Researcher: The target is cutinase CUT2 from Sordariomycetes: MQFSLSIATAILAATASAMPVLETRQTVGTTANEFTSGGCKDVVLLYARGTTQAGNMGQEPGPELGNALKARLGAARVAVQGVAYSASLLGNLNPGGAPANEATSFRTLIGQVASQCPNARIVVSGYSQGAALVHRAVEGATAAVRARIAAGVTFGDTQKQQDGGRIPGLDASKTLIICNTGDRVCEGTLIITAAHSGYGARAGEAVDFIAARV

The starting nanobody, numbered sequentially along its chain, is: QVQLVESGGGLVQPGGSLRLSCVASGFTDEVEYLAVMGWFRQAPGKEREGLSRIPITYDDGTSYSDSVKGRFTISRDNAKNTVYLQMNSLKPEDTAVYYCARGDSRTLSSSEYDYWGQGTQVTVSS

In silico complex, binder last:
């Protein structure tokens, strides 16, 4: 009587212990070098963090995106790579919202993935200044390299207004620009509101978009 | 109405420490990207000296004058609308009125700060 209810509850609650089989999501923190250290996988996510964020993935939404993508596609299929750039405070004041030399470095990394991993689907992504870096990196890439990009996804995009809701050089069908309501950076300003944070909650939307294109 | 209120000043011996607080109220929650809080001081007969600044919207980007670098630390707690100045290894020449300020500034120049507190006295004396 009482024991059968306890046993059934404990068995159904085993779903909580099944959550620890999320070991792959525990591999994406504020730093990720899975392409530069581990080479090619089916999907290579190149992610640029926001201004002053830690590591090369930042605190949010980079880790949430990387972990959610691995959960959706399988960790063995996904390499998450943070983009090495300064993410400096004054970097946002450059033409195009990010330093040209750092956009060139990111562009070079995209080209390296494209040449070294001919079968990989390449996803470019970024938050805040990192989104502007995506715009500049893709805009300056050759047509051949751009064609290798399966999807571009940005969050809190400081160049959305200036670039007309697009990532220049990337097809609209491959582009998703995520802006919280009230995030004034998406309106062509550098006014920071509470809406400029919390983009981790939008990772599922980003993963749905990416999964349909890889 | 906009207000900055400093506290935590007082009398301290050379080599001692104090922590100043500055509570901000009345400001909007729409913050310009380069908005900063700063600490300044003015000793009798001297010009106001910029000590440190901290961005409001980002966790990094602090700066210090050479006179306090390594001894003073600026920090903030946005949930409390408060900025702090931790002052260590205090010297008699640190004796001054300390002011909190807010501006849209890349420098420690007082002319670039629009809002000021009334100040708190710090006296370092043996």

Modeller: Every structure and every shift in binding described here is predicted, not measured.

Researcher: What does Tyr58→Ser do in the binder's CDR2?

Modeller: The starting design has no reliable placement on the target, so Tyr58's partners are unknown. The variant ranks lower, and the start remains the parent, the design on which changes are made. The serine version cannot be placed either, so contacts offer no explanation.

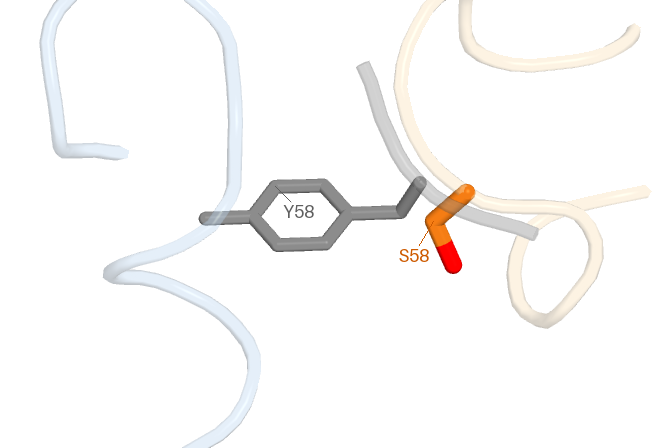
Tyr58→Ser, with the old binder laid onto the new pose and no target residue near enough to draw; close-ups show old side chains in gray, new ones in orange and target residues in blue. Throughout, dashed lines are the polar contacts of just the one model drawn; the description keeps to bonds found in a majority of the models.

Researcher: And Arg106→Leu, in CDR3?

Modeller: Arg106's contacts are likewise unknown. The calculation favors this variant, which becomes the parent. The binder now has a credible pose, with Leu106 against the target's helical residues Leu89 and Leu90. A nonpolar side chain probably suits that greasy patch better than a charged one.

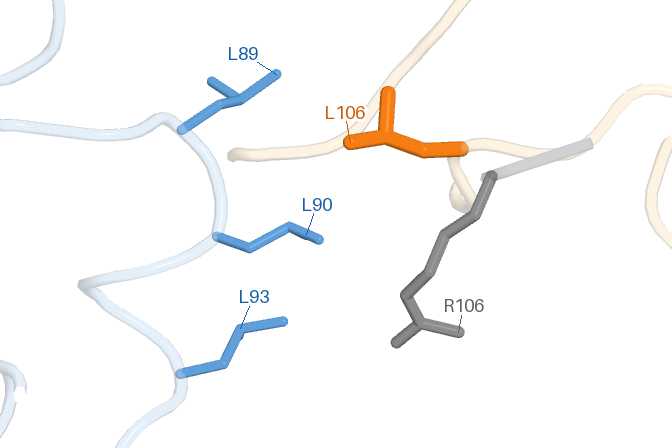
Arg106→Leu, with target Leu89, Leu90 and Leu93.

Researcher: What about Glu32→Ser, in CDR1?

Modeller: Glu32 only grazes Leu190 and Ile191 in a target loop. Predicted affinity is lower, so glutamate stays. Serine makes similarly faint contact, leaving the cause unclear, though it has less nonpolar surface to offer these residues.

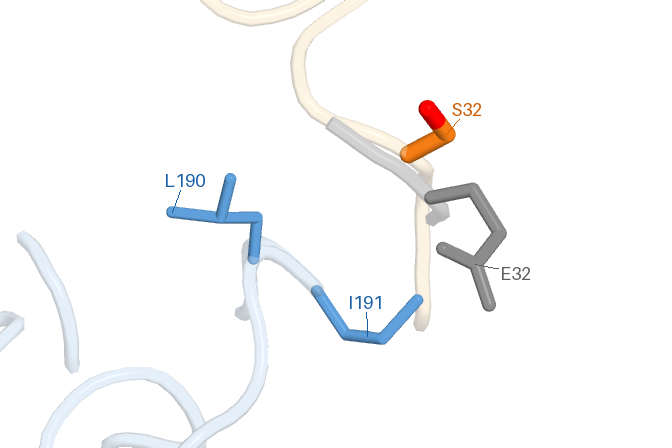
Glu32→Ser, with target Leu190 and Ile191.

Researcher: How does Tyr58→Ser fare with Leu106 present?

Modeller: In this parent, Tyr58 rests against the target's loop residue Thr51 and against Leu89. The variant ranks far lower and is dropped. Its pose is uncertain, and I infer that serine is too small to replace the ring's packing between loop and helix.

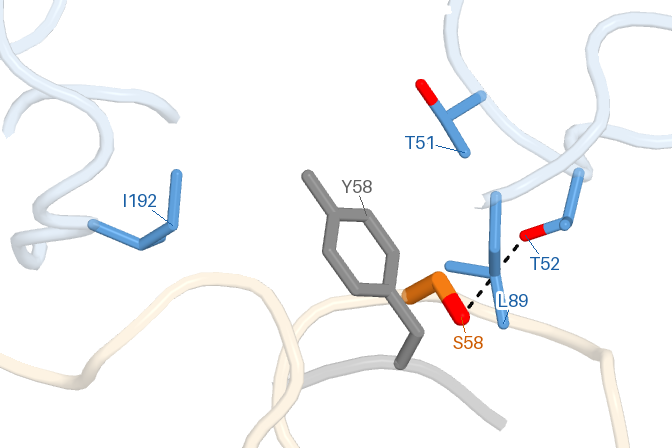
Tyr58→Ser, with target Thr51, Thr52, Leu89 and Ile192.

Researcher: What happens with Asp29→Met, in CDR1?

Modeller: Asp29 lies at the fringe of the target's Ile192 and Thr193. The change is strongly disfavored, and the parent stands. No dependable pose emerges. Such marginal contacts do not explain so large a loss; aspartate might instead help shape the binder's own loop.

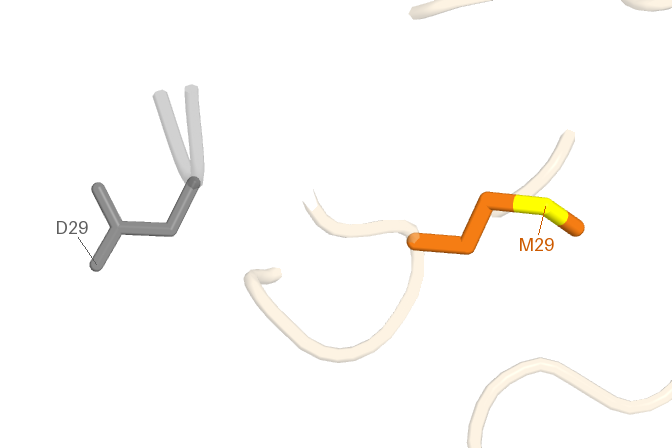
Asp29→Met, laid onto the parent's pose, with no target residue near enough to draw.

Researcher: And Thr57→Ser, in CDR2?

Modeller: Thr57 sits against target Ile192. The ranking is essentially unchanged, and the parent keeps threonine. Serine still meets Ile192, suggesting that threonine's extra methyl group adds little.

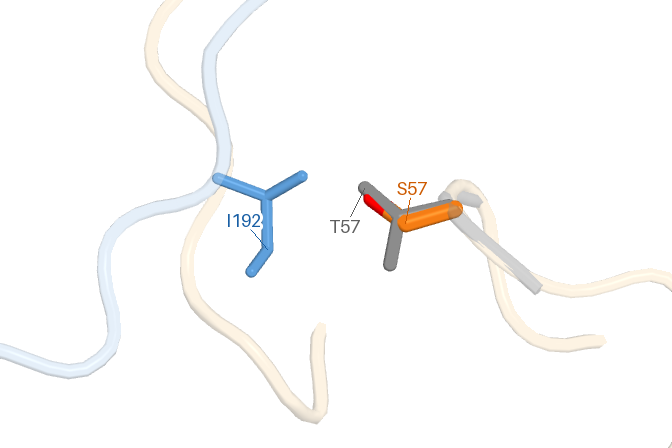
Thr57→Ser, with target Ile192.

Researcher: What does Tyr33→Arg/Leu34→Ile do to CDR1?

Modeller: Tyr33 nestles against the target's Leu89, Asn92 and Leu190. It hydrogen-bonds to Asn92 and the backbone of Leu89, while its own backbone bonds to that of Leu190. Leu34 just brushes target Leu89 and Leu93. Predicted affinity is far lower, and neither change is kept. The variant cannot be placed reliably. Swapping a well-packed ring for a charge among leucines is a plausible cause, but the two changes cannot be separated.

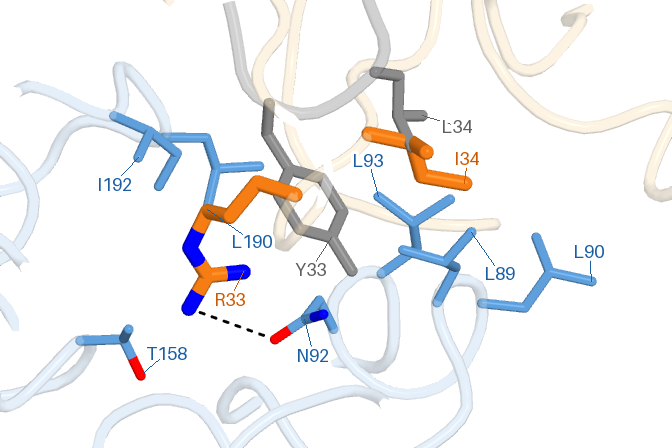
Tyr33→Arg/Leu34→Ile, with target residues including Leu89, Asn92, Leu93 and Leu190.

Researcher: How about Leu106→Val?

Modeller: Leu106 covers target Leu89 and Leu90. Valine ranks lower, so leucine stays. The pose becomes uncertain again. Being nonpolar is apparently not enough here, and the shorter valine may lack the reach.

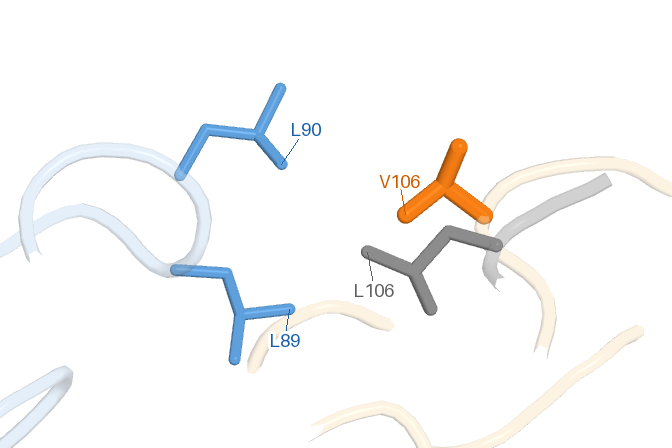
Leu106→Val, with target Leu89 and Leu90.

Researcher: And Pro55→Leu, in CDR2?

Modeller: Pro55 makes only glancing contact with target Leu89. The calculation strongly disfavors the change, which is set aside. There is no trustworthy pose to inspect. Proline restricts the backbone, so it may hold CDR2 in shape, but the contacts alone give no answer.

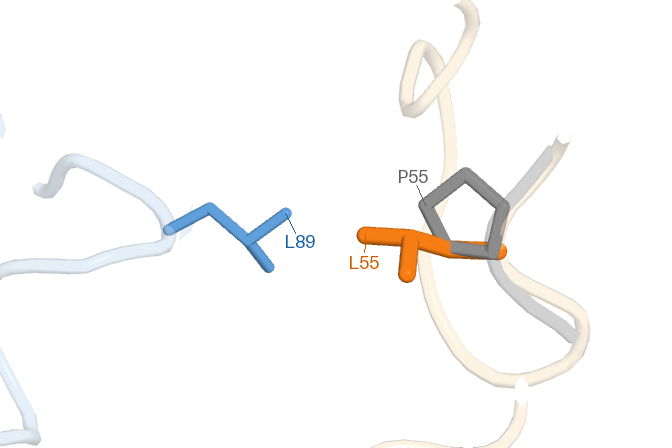
Pro55→Leu, laid onto the parent's pose, with target Leu89.

Researcher: What comes of Glu32→Phe?

Modeller: Glu32, as before, skims target Leu190 and Ile191. This variant ranks higher and becomes the parent, carrying Phe32 along with Leu106. The ring now packs against both target residues. A large nonpolar face likely covers them in a way that neither glutamate nor serine can.

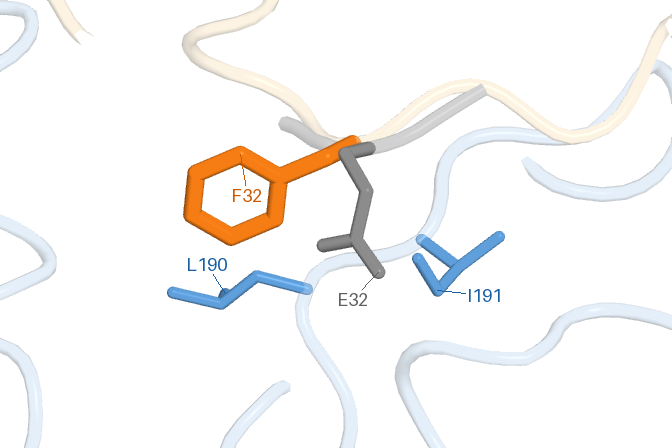
Glu32→Phe, with target Leu190 and Ile191.

Researcher: What about Phe32→Ser/Tyr58→Ser?

Modeller: Phe32 lies on target Leu190 and Ile191, and Tyr58 on Thr51, Thr52 and Leu89. The pair ranks far lower, so both rings stay. The variant has no clear placement. Serine was disfavored at each position separately, so lost packing at both probably contributes.

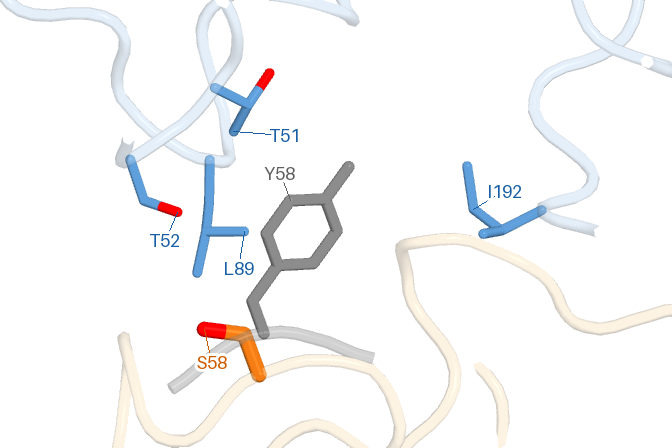
The Tyr58→Ser change, with the variant laid onto the parent's pose, beside target Thr51, Thr52, Leu89 and Ile192.

Researcher: And Val31→Leu/Thr57→Leu, across CDR1 and CDR2?

Modeller: Both old residues meet target Ile192, Val31 through a hydrogen bond between backbones and Thr57 through packing. Predicted affinity is higher, and both changes pass into the new parent. The leucines keep those same contacts. Leu57 may offer Ile192 more nonpolar surface, but neither change appears alone, so neither can take the credit.

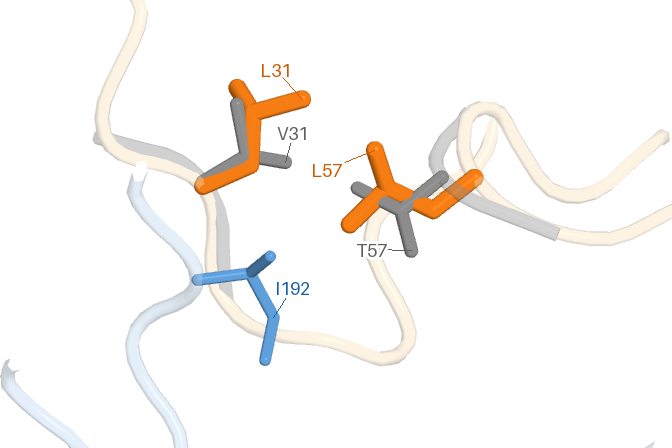
Val31→Leu/Thr57→Leu, with target Ile192.

Researcher: How does Leu31→Tyr/Phe32→Pro compare?

Modeller: Leu31 has the backbone bond to target Ile192, while Phe32 covers Leu190 and Ile191. The variant is strongly disfavored and is not kept. Tyr31 preserves the bond, but Pro32 packs only against Ile191. Uncovering Leu190 or constraining the loop with proline could be responsible, as could tyrosine's bulk.

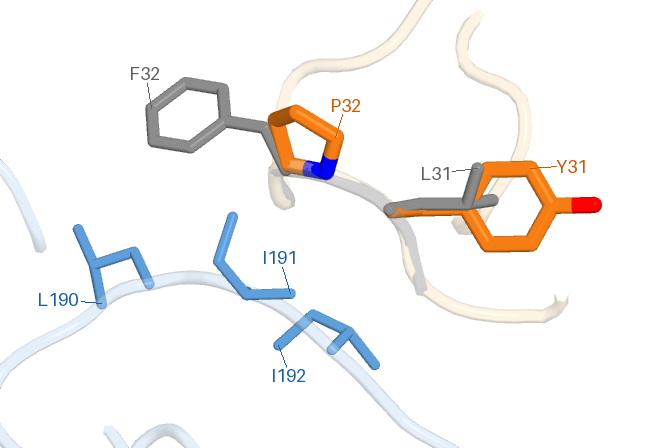
Leu31→Tyr/Phe32→Pro, with target Leu190, Ile191 and Ile192.

Researcher: What happens with Glu30→Tyr/Leu31→Trp?

Modeller: Glu30, in CDR1, forms a salt bridge with the target's helical Arg184 and leans on Thr193, while Leu31 pairs with the backbone of Ile192. Predicted affinity is far lower, and the parent is retained. The variant's pose is unreliable. Tyrosine cannot supply the negative charge, and tryptophan may crowd the paired backbones; either or both could matter.

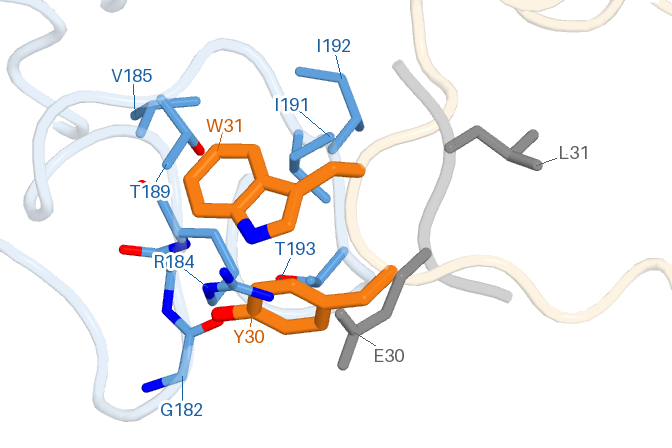
Glu30→Tyr/Leu31→Trp, laid onto the parent's pose, with target residues including Arg184, Ile191, Ile192 and Thr193.

Researcher: And Leu31→Ile/Tyr33→Leu?

Modeller: Leu31 bonds to the backbone of target Ile192. Tyr33 here sits among the target's Leu89, Asn92, Leu93, Leu190 and Ile192, hydrogen-bonding to the backbones of Leu89 and Leu190. The variant ranks lower and is dropped. Ile31 and Leu33 keep the backbone pairing, and much of the packing survives, but position 33 loses its bond to Leu89 and its contact with Leu93. Elsewhere in the binder, Leu34 picks up Leu93, Phe32 parts from Ile191, and Asp60 from Thr52. Losing tyrosine's ring and hydroxyl is a plausible cause, though Ile31 may contribute.

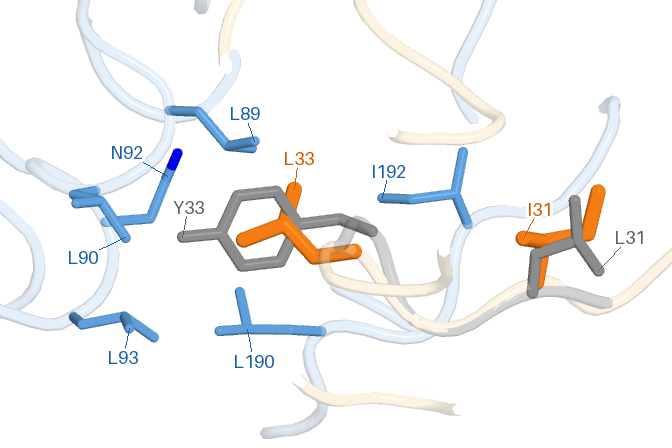
Leu31→Ile/Tyr33→Leu, with target Leu89, Leu90, Asn92, Leu93, Leu190 and Ile192.

Researcher: Which design ranks highest overall?

Modeller: The one carrying Val31→Leu/Glu32→Phe/Thr57→Leu/Arg106→Leu. It ranks far above the start, and its interface is predicted with confidence.

Its sequence is: QVQLVESGGGLVQPGGSLRLSCVASGFTDELFYLAVMGWFRQAPGKEREGLSRIPILYDDGTSYSDSVKGRFTISRDNAKNTVYLQMNSLKPEDTAVYYCARGDSLTLSSSEYDYWGQGTQVTVSS

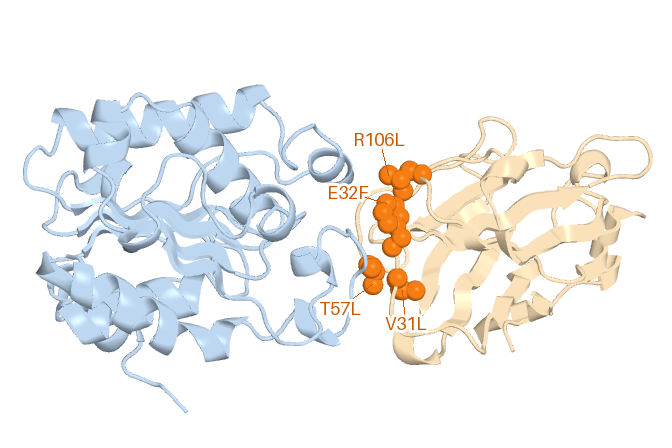
The whole final complex, with the target in pale blue, the binder in pale orange and the side chains that differ from the start as orange spheres.

Researcher: So what does this target want from a binder?

Modeller: The predictions favor nonpolar cover for two target patches, the helical one around Leu89 and the loop from Leu190 to Ile192. The binder's Tyr33 spans both, combining an aromatic ring with hydrogen bonds. On the helical side, the favored arrangement has leucine at 106, with Leu34 also touching Leu89. The ring of Tyr58 links that patch to target Thr51 and Thr52, and binder Asp60 also meets Thr52. On the loop side, it has phenylalanine at 32 and leucines at 31 and 57, which are supported only as a pair. Backbone hydrogen bonds from 31 and 33 align CDR1 with the loop, and acidic Glu30 matches target Arg184.

The calculation disfavors serine at 32 or 58, arginine or valine at 106, methionine at 29 and leucine at 55, the last two showing that a residue with little target contact is not necessarily free to change. On the less direct evidence of paired changes, it also argues against large aromatics at 31, proline at 32, and giving up Glu30 or Tyr33.